# Design review: an antibody Fv against a Micromonospora glyoxalase

The target is a glyoxalase from Micromonospora, possibly a single domain of the full protein. The site combines a largely charged helical surface with neighboring strands and loops, where hydrophobic side chains lie among acidic ones.

Target sequence: MTDQSITTGHVGLNVTDLDRSLDFYRQALDIEVIGRSDVDGRRYGFLGRDDLLMITLWQQSGAPFAADRAGLHHLSFQVADVPALNEVERRLRGLGADIRDDNGVPGELAAAGQLFCYDPDGIRLEVYAVQRPPRPATATGDGPPCGFF

Starting Fv: VH: DVQLQESGPSLVKPSQTLSLTCSVTGDGATLGLSSWIRKFPGNRLEYMGFVLSSGLKFYNPSLKSRISITRDTSKNQYYLDLNSVTTEDTATYYCANNNGKYWGQGTLVTVSA VL: DIVLTQSPATLSVTPGNSVSLSCRASQSVSKFLHWYQQKSHESPRLLIKYASELMSGIPSRFSGSGSGTDFTLSINSVETEDFGMYFCQQLQLSPRTFGGGTKLEIK

Predicted structure:
């Protein structure tokens, strides 16, 4: 099969503690540790579901994520519907994750069918449902739902 | 369901290359990770290595330059090549998927002159 | 390589009684340890992932516990179908390694 359309592949993240981050992502997203290595002194691990690689984690940082520099604004994951999103939220709360009620636009709450949280190093995450209620109108207009944090 | 099946010779002579194929069938048959594991006489299991969907490969250092794991996505097949075999390579060889949920039936390979 | 030591090597049990199987790692593997069952003439079957997470379709009489270096697989009220080999596997460090196994047999 040849599909010449480009899609987003997996994402690679630098983390400060590989085991902590592997444990966070596998439980939060209900995915598996596909593989990991500590060969030649570099620790890294791969996460995904069955045959889909989703995240690679690299223990290459001595400091938490810095959101005030050019880099990653957020990392987004999809689930099929709101019940699936509710299950992710339940897992995140059980992990004690920092879940945000806002959508990144000052004074606005996150829309139904999406949530924002932070990973153990402060990398901002979004999870959203593909099948979700229409967005209600907001007092601040139609800006993107994952604005400024 | 996903099904894995090993195939290849049951007898290989010392110094030759042992070559096995893992065929993957069923729903979701395109696996992103193919692992090879072998079980020696006496029930000792050894993880040989795996290949990721990205093409990245992880090999047990004990097998170093002797092992090659490759895939052919057009055939839904994964291959094990183990070079320069000795009688100590006699084992039952299994292919398995990424988290160990699916395993082949295993194929006994005897290395003997 | 991380060495996993399973004990006892053989465990004889009368059906209906409960057993615990031990797996000890040569260094911490955190919770990155799986348990497999292998019956005669069958392929390994993943029972428990990440020390304590029971795989779908595995009877609830199986459970796992532990972290770091000391892990236990427990079987409450052993049934005749449970006899066979049990292996632990770590995936904390490459290469992944297995324990030497515990044979569970009828007393």
């Amino acid at each position: 099969m040849t599909d010449q359309s480009i899609t987003t592949g997996h994402v690679g993240l630098n983390v400060t503690d590989l085991d902590r981050s592997l444990d966070f992502y596998r439980q939060a997203l209900d995915i598996e540790v596909i593989g990991r290595s500590d060969v030649d002194g570099r620790r890294y691990g791969f996460l995904g579901r069955d045959d889909l690689l989703m995240i690679t984690l690299w223990q290459q940082s001595g400091a938490p994520f810095a959101a005030d520099r050019a880099g990653l604004h957020h990392l987004s994951f999809q689930v099929a519907d709101v019940p699936a999103l509710n299950e992710v939220e339940r897992r995140l709360r059980g992990l004690g994750a920092d879940i945000r009620d806002d959508n990144g636009v000052p004074g606005e709450l996150a829309a139904a069918g999406q949530l924002f949280c932070y990973d153990p190093d402060g990398i901002r995450l979004e999870v959203y449902a593909v099948q979700r209620p229409p967005r209600p109108a907001t007092a601040t207009g139609d800006g993107p739902p994952c604005g400024f944090f | 369901d996903v099904q894995l099946q090993e195939s290849g010779p049951s007898l290989v002579k010392p110094s030759q290359t042992l070559s096995l194929t893992c065929s993957v069938t069923g729903d979701g048959a395109t696996l992103g990770l193919s692992s090879w594991i072998r079980k020696f006489p006496g029930n000792r299991l050894e993880y040989m290595g795996f290949v990721l969907s990205s093409g990245l490969k992880f090999y047990n250092p004990s097998l170093k330059s002797r092992i090659s794991i490759t895939r052919d996505t057009s055939k839904n097949q994964y291959y094990l090549d183990l070079n320069s075999v000795t009688t100590e390579d006699t084992a039952t060889y299994y292919c398995a998927n990424n988290n160990g949920k699916y395993w082949g039936q295993g194929t006994l390979v005897t290395v003997s002159a | 390589d991380i060495v996993l030591t399973q004990s006892p090597a053989t465990l004889s049990v009368t059906p209906g009684n409960s057993v615990s199987l031990s797996c000890r790692a040569s260094q911490s593997v955190s919770k990155f340890l799986h348990w497999y069952q292998q019956k005669s003439h069958e392929s390994p079957r993943l029972l428990i992932k990440y020390a304590s997470e029971l795989m779908s379709g595995i009877p609830s009489r199986f459970s796992g516990s532990g972290s770091g270096t000391d892990f236990t697989l427990s079987i409450n009220s052993v049934e005749t179908e449970d006899f066979g080999m049990y292996f632990c596997q770590q995936l904390q460090l490459s290469p992944r390694t297995f324990g030497g196994g515990t044979k569970l047999e009828i007393k």

Numbering runs sequentially along each chain. All structures and outcomes here are computed, and none is confirmed by experiment.

At the start, VL faces target D19, L22 and R26 on the helix and follows the strand from E32 to D38. VH meets the same strand and covers target Y44 and F46.

## 1. VH S54N

Checked in silico, VH S54N looks like a wash. In CDR-H2, S54 has no stable contact with the target, and the longer asparagine only grazes target H10 and L53. VL S94 also loses its packing against target S37, at no apparent cost. The starting design is kept.

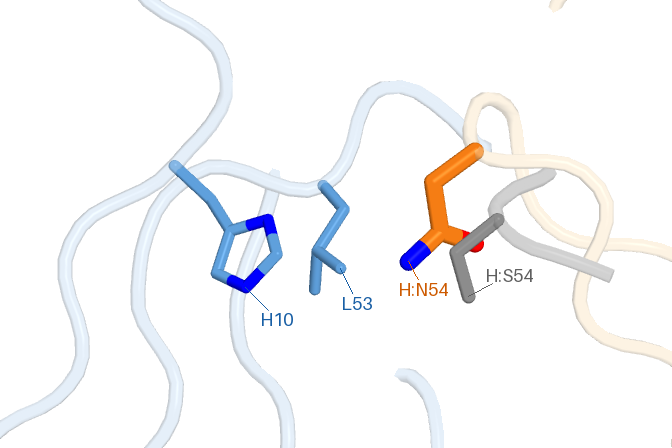
VH S54N near target H10 and L53, with the old side chain in gray, the new one in orange and target residues in blue. These views use one predicted model apiece and draw its polar contacts as dashes; the text goes by what most predictions agree on, which may be fewer bonds.

## 2. VL S94Q

When VL S94Q is introduced into the starting design, predicted binding declines. The CDR-L3 serine rests against target S37, whereas the glutamine candidate cannot be placed on the target with confidence. There may be too little room for the longer side chain, but no reliable contacts are available to test that idea. Serine stays.

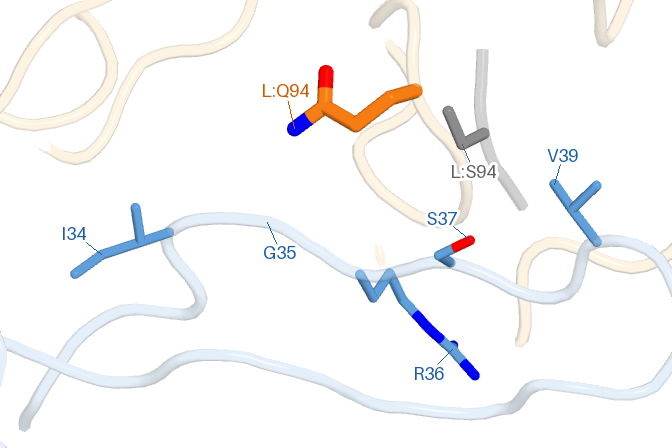
VL S94Q with target I34, G35, R36, S37 and V39.

## 3. VH N99L

The predicted affinity of the VH N99L candidate comes out ahead of the starting design. In CDR-H3, asparagine only brushes target E32, while leucine packs against it. Glutamate has a nonpolar stem beneath its charged tip, which plausibly offers leucine a useful surface. VL S94 again loses its packing on target S37. This candidate becomes the best design so far.

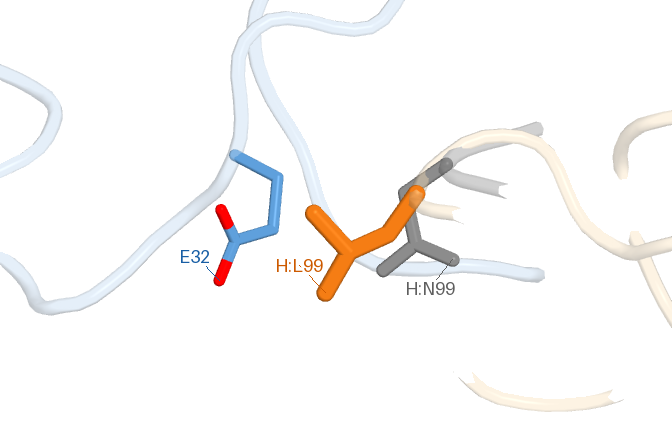
VH N99L beside target E32.

## 4. VH N98G

Modelled binding after VH N98G is reduced. In the best design so far, this CDR-H3 asparagine lies against target I34 and hydrogen-bonds to its backbone. Glycine does neither.

VL L91 also loses contact with target V33, and VL S94 loses a hydrogen bond to the backbone of target R36, although VH L52 gains packing on target I34. Removing the side chain may loosen the fit along the strand, and the substitution is dropped.

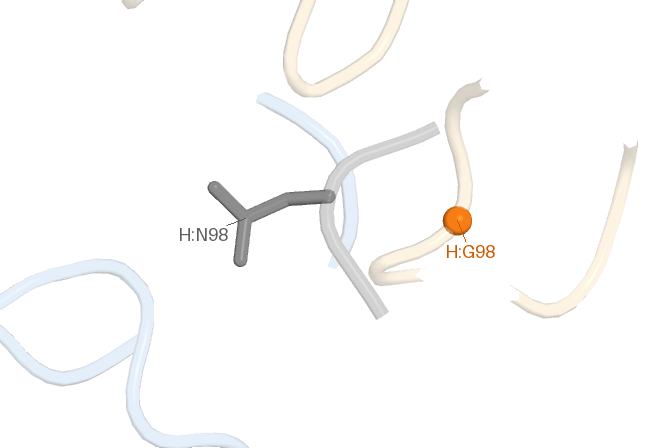
VH N98G, with the old binder laid onto the new pose and no target residue near enough to draw.

## 5. VL K31N

VL K31N is predicted to leave binding as it is. The CDR-L1 lysine has no lasting target partner, while asparagine forms a hydrogen bond to target D23. A bond at the edge of an interface may do little more than replace one to water, which could explain the lack of gain. Lysine is retained.

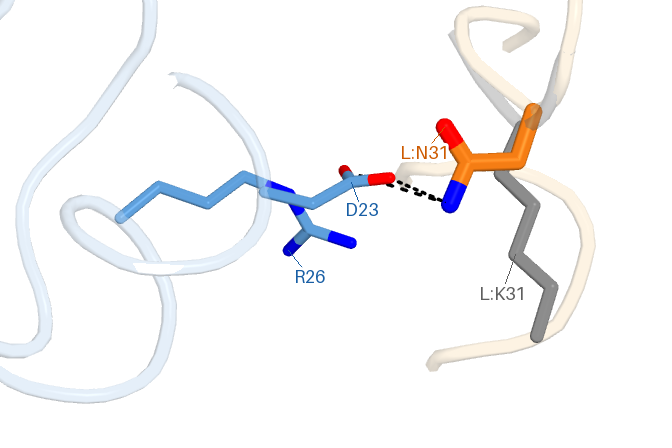
VL K31N with target D23 and R26.

## 6. VH S54N

Checked in silico again, now alongside VH N99L, VH S54N still makes no clear difference. Where serine has no consistent contact, asparagine just reaches target L53, and VH L52 picks up packing on target I34. In both backgrounds, this CDR-H2 position seems too peripheral for the amide to matter. The substitution is not kept.

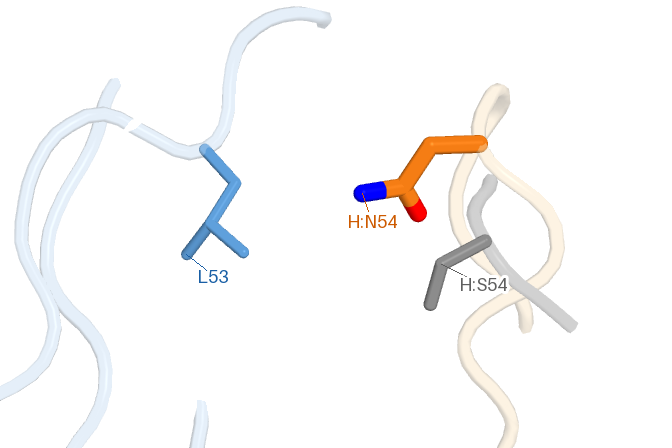
VH S54N beside target L53.

## 7. VL L93F

When VL L93F enters the best design so far, computed binding holds steady. The CDR-L3 leucine makes only glancing contact with target D38, and phenylalanine finds no stable partner. In this pose, the larger ring apparently has no hydrophobic surface to cover. Leucine stays.

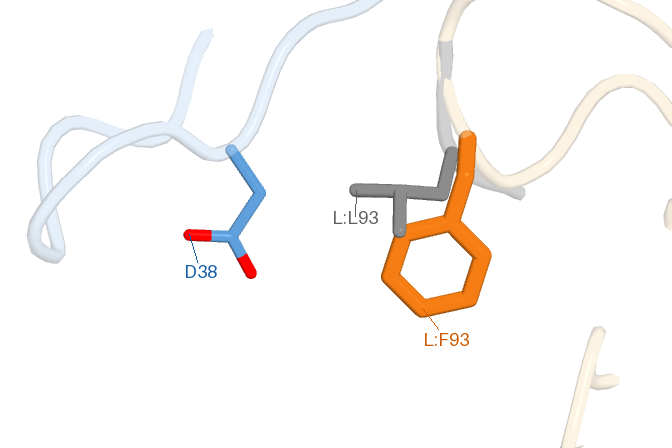
VL L93F near target D38.

## 8. VH G32S

Set against the best design so far, the predicted affinity of the VH G32S candidate comes out even. Glycine in CDR-H1 skims target D50 and D51, while serine packs against D51 and hydrogen-bonds to it. Meanwhile, target I34 gains contact with VH L52 and loses it with VH L33. The new polar bond may only repay the cost of taking water from the aspartate. Glycine is retained.

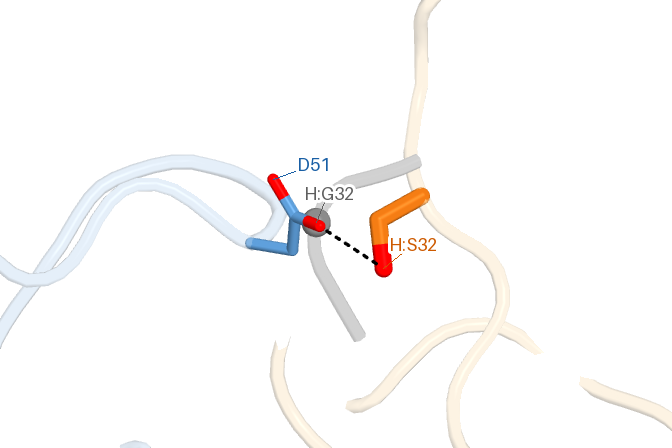
VH G32S and target D51, with the old binder laid onto the new pose.

## 9. VL R96S

VL R96S is predicted to weaken binding sharply. The CDR-L3 arginine donates a hydrogen bond to the backbone of target I34, while the much shorter serine makes no sustained contact.

VH N98 also loses its hold on target I34, and VH L52 leaves target F46. These two residues now meet target D50 and D51 respectively, and VH L99 packs against target I34, but the new contacts do not compensate. Arginine may therefore help seat both chains on the strand, and it stays.

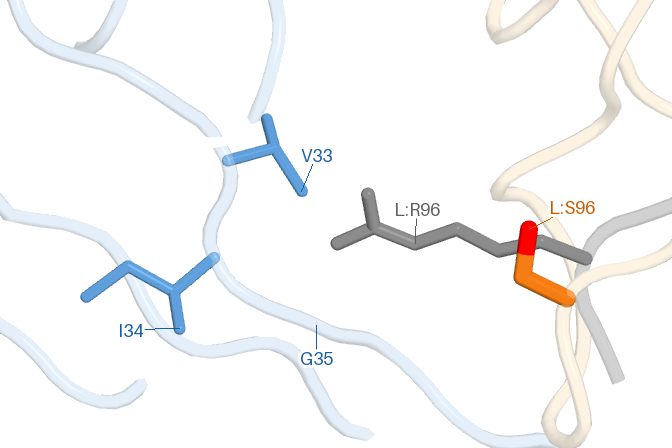
VL R96S with target V33, I34 and G35.

## 10. VL R96T

Binding after VL R96T is expected to be lower. Like serine, threonine fails to replace the arginine's bond to the target I34 backbone, and VH N98 loses its own bond there. VH L52 and F58 both come away from target F46.

VH L99 gains packing on target I34, and VL S94 forms a backbone-to-backbone hydrogen bond with target R36. The drop is smaller than with serine, for reasons the contacts do not settle. Both hydroxyl side chains seem to lack the necessary reach, and arginine is kept.

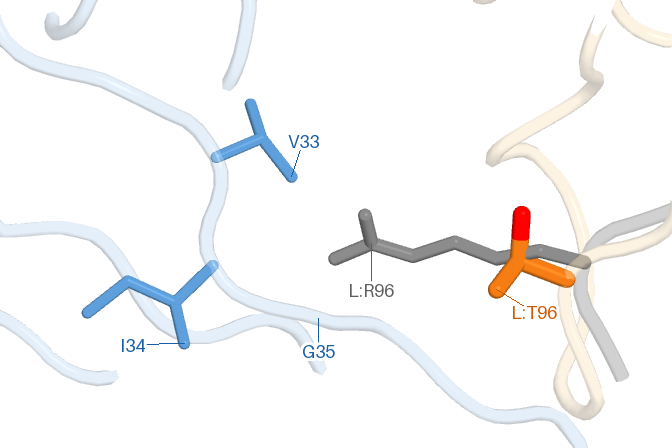
VL R96T with target V33, I34 and G35.

## 11. VL E53Y

Checked in silico, VL E53Y looks like a major downgrade. The CDR-L2 glutamate forms a salt bridge with target R26, and the tyrosine candidate yields no trustworthy pose. Loss of the negative charge is a likely cause, though the bulky ring could also contribute. The substitution is discarded.

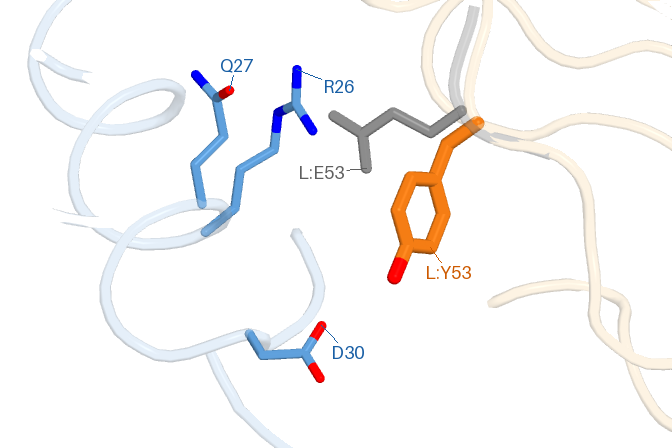
VL E53Y with target R26, Q27 and D30.

## 12. VL R96L

When VL R96L is introduced, predicted binding falls steeply. Leucine's side chain cannot supply the hydrogen bond to the target I34 backbone, and the complex is too uncertain for new contacts to be read. With both small polar and hydrophobic replacements faring worse, the position appears to depend on arginine's reach, charge or hydrogen-bond donors. Arginine remains.

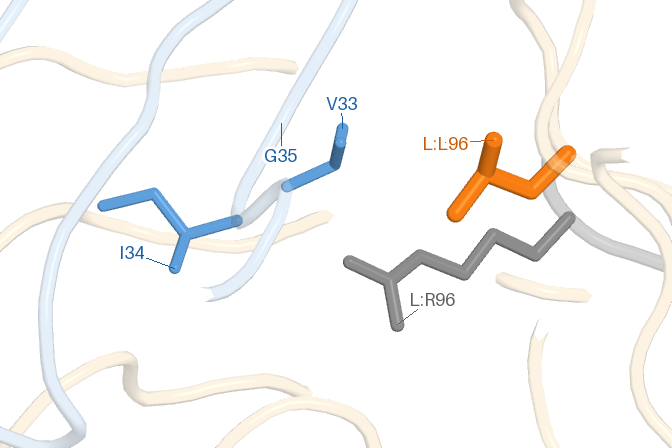
VL R96L with target V33, I34 and G35.

## 13. VL E53P

The modelled affinity of the VL E53P candidate comes out far behind the best design so far. Proline removes the charge that pairs with target R26, and no reliable binding arrangement emerges. It may also distort CDR-L2, but the missing salt bridge is the simpler explanation for both proline and tyrosine. Glutamate stays.

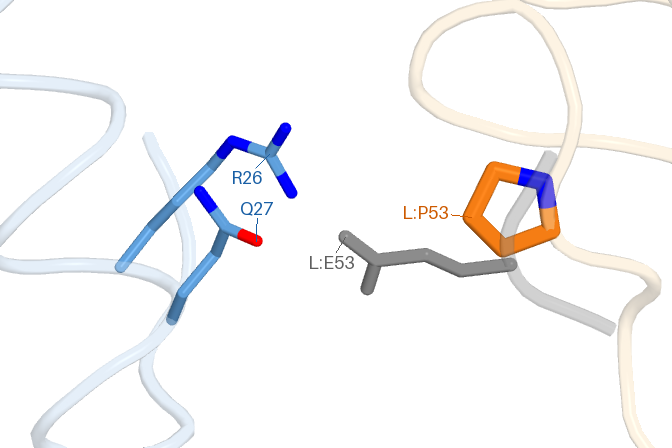
VL E53P with target R26 and Q27.

## 14. VL F32W

Predicted binding after VL F32W is essentially unchanged. The CDR-L1 phenylalanine lies against target D19, L22 and V33. Tryptophan keeps these contacts, extends to target D23, R26 and R36, and hydrogen-bonds to D19.

Nearby, VL K31 gains a salt bridge with target D23 but also approaches the like-charged R26. VH L52 gains contact with target L53, while VH F58 and N98 lose packing on target F46 and I34 respectively. The gains and losses may cancel, and phenylalanine is retained.

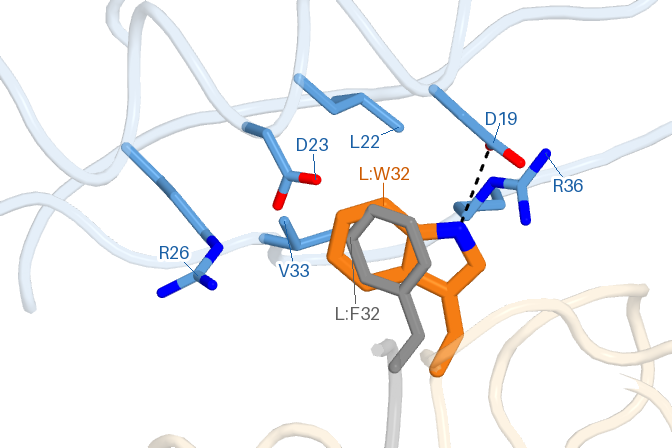
VL F32W with target D19, L22, D23, R26, V33 and R36.

## 15. VL Q92E

VL Q92E is predicted to strengthen binding greatly. The CDR-L3 glutamine hydrogen-bonds to target D19 and R36, with its backbone also bonding to R36. Glutamate only lightly touches target R36, S37 and D38, so its direct contacts do not explain the gain.

Elsewhere, VL L91 forms a backbone-to-backbone hydrogen bond with target R36, VL S30 settles against target D19, and VH L52 meets target I34. VH N98 and VL S94 lose their bonds to the target backbone. The benefit may come from a reseating of the loops along the strand. The substitution is carried forward.

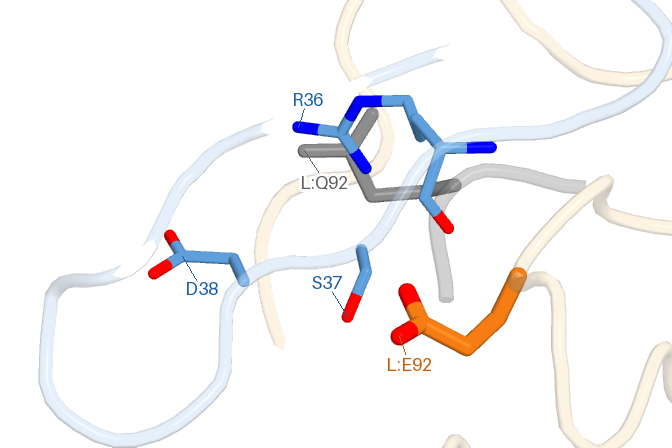
VL Q92E with target R36, S37 and D38, the old binder laid onto the new pose.

## The resulting design

The best design overall is VH N99L + VL Q92E. It is predicted to bind far better than the start, and its interface is modelled with confidence.

Final Fv: VH: DVQLQESGPSLVKPSQTLSLTCSVTGDGATLGLSSWIRKFPGNRLEYMGFVLSSGLKFYNPSLKSRISITRDTSKNQYYLDLNSVTTEDTATYYCANNLGKYWGQGTLVTVSA VL: DIVLTQSPATLSVTPGNSVSLSCRASQSVSKFLHWYQQKSHESPRLLIKYASELMSGIPSRFSGSGSGTDFTLSINSVETEDFGMYFCQQLELSPRTFGGGTKLEIK

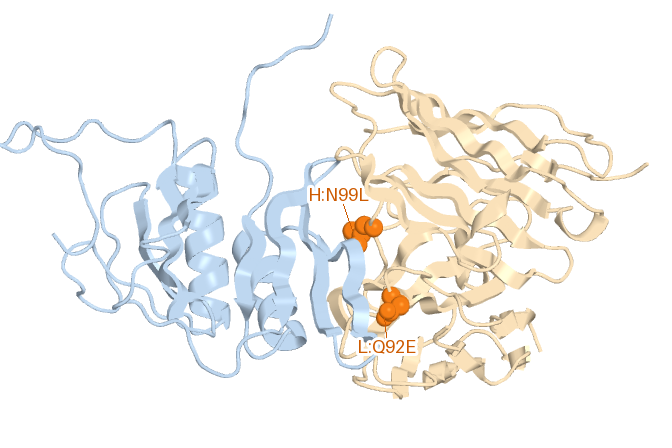
The whole final complex, with the target in pale blue, the binder in pale orange and side chains that differ from the start as orange spheres.

## What this target wants from a binder

The predictions favor a binder that hydrogen-bonds to the backbone of the target strand. In the final complex, VL Y50 bonds to target V33, VL R96 to target I34, and the backbones of VL L91 and L93 to target R36. Salt bridges flank this strand, joining VL E53 to target R26 and VH R71 to target D51.

Hydrophobic and aromatic side chains complete the modelled interface. VH F50 and L52 cover target I34, VH L56 and F58 cover target F46, and VL F32 spans helix and strand. Of these, only VL F32 is tested by substitution, and tryptophan serves about equally well.

The clearest predicted preferences are arginine at VL 96, glutamate at VL 53 and VL 92, and leucine at VH 99. Asparagine is favored over glycine at VH 98 and serine over glutamine at VL 94, although both comparisons precede VL Q92E and its altered contacts.

The predictions argue most strongly against removing the charge at VL 53 or putting a shorter, neutral residue at VL 96. They offer no clear reward for extra hydrogen bonds from VL 31 or VH 32, or for the larger side chains tried at VH 54 and VL 93.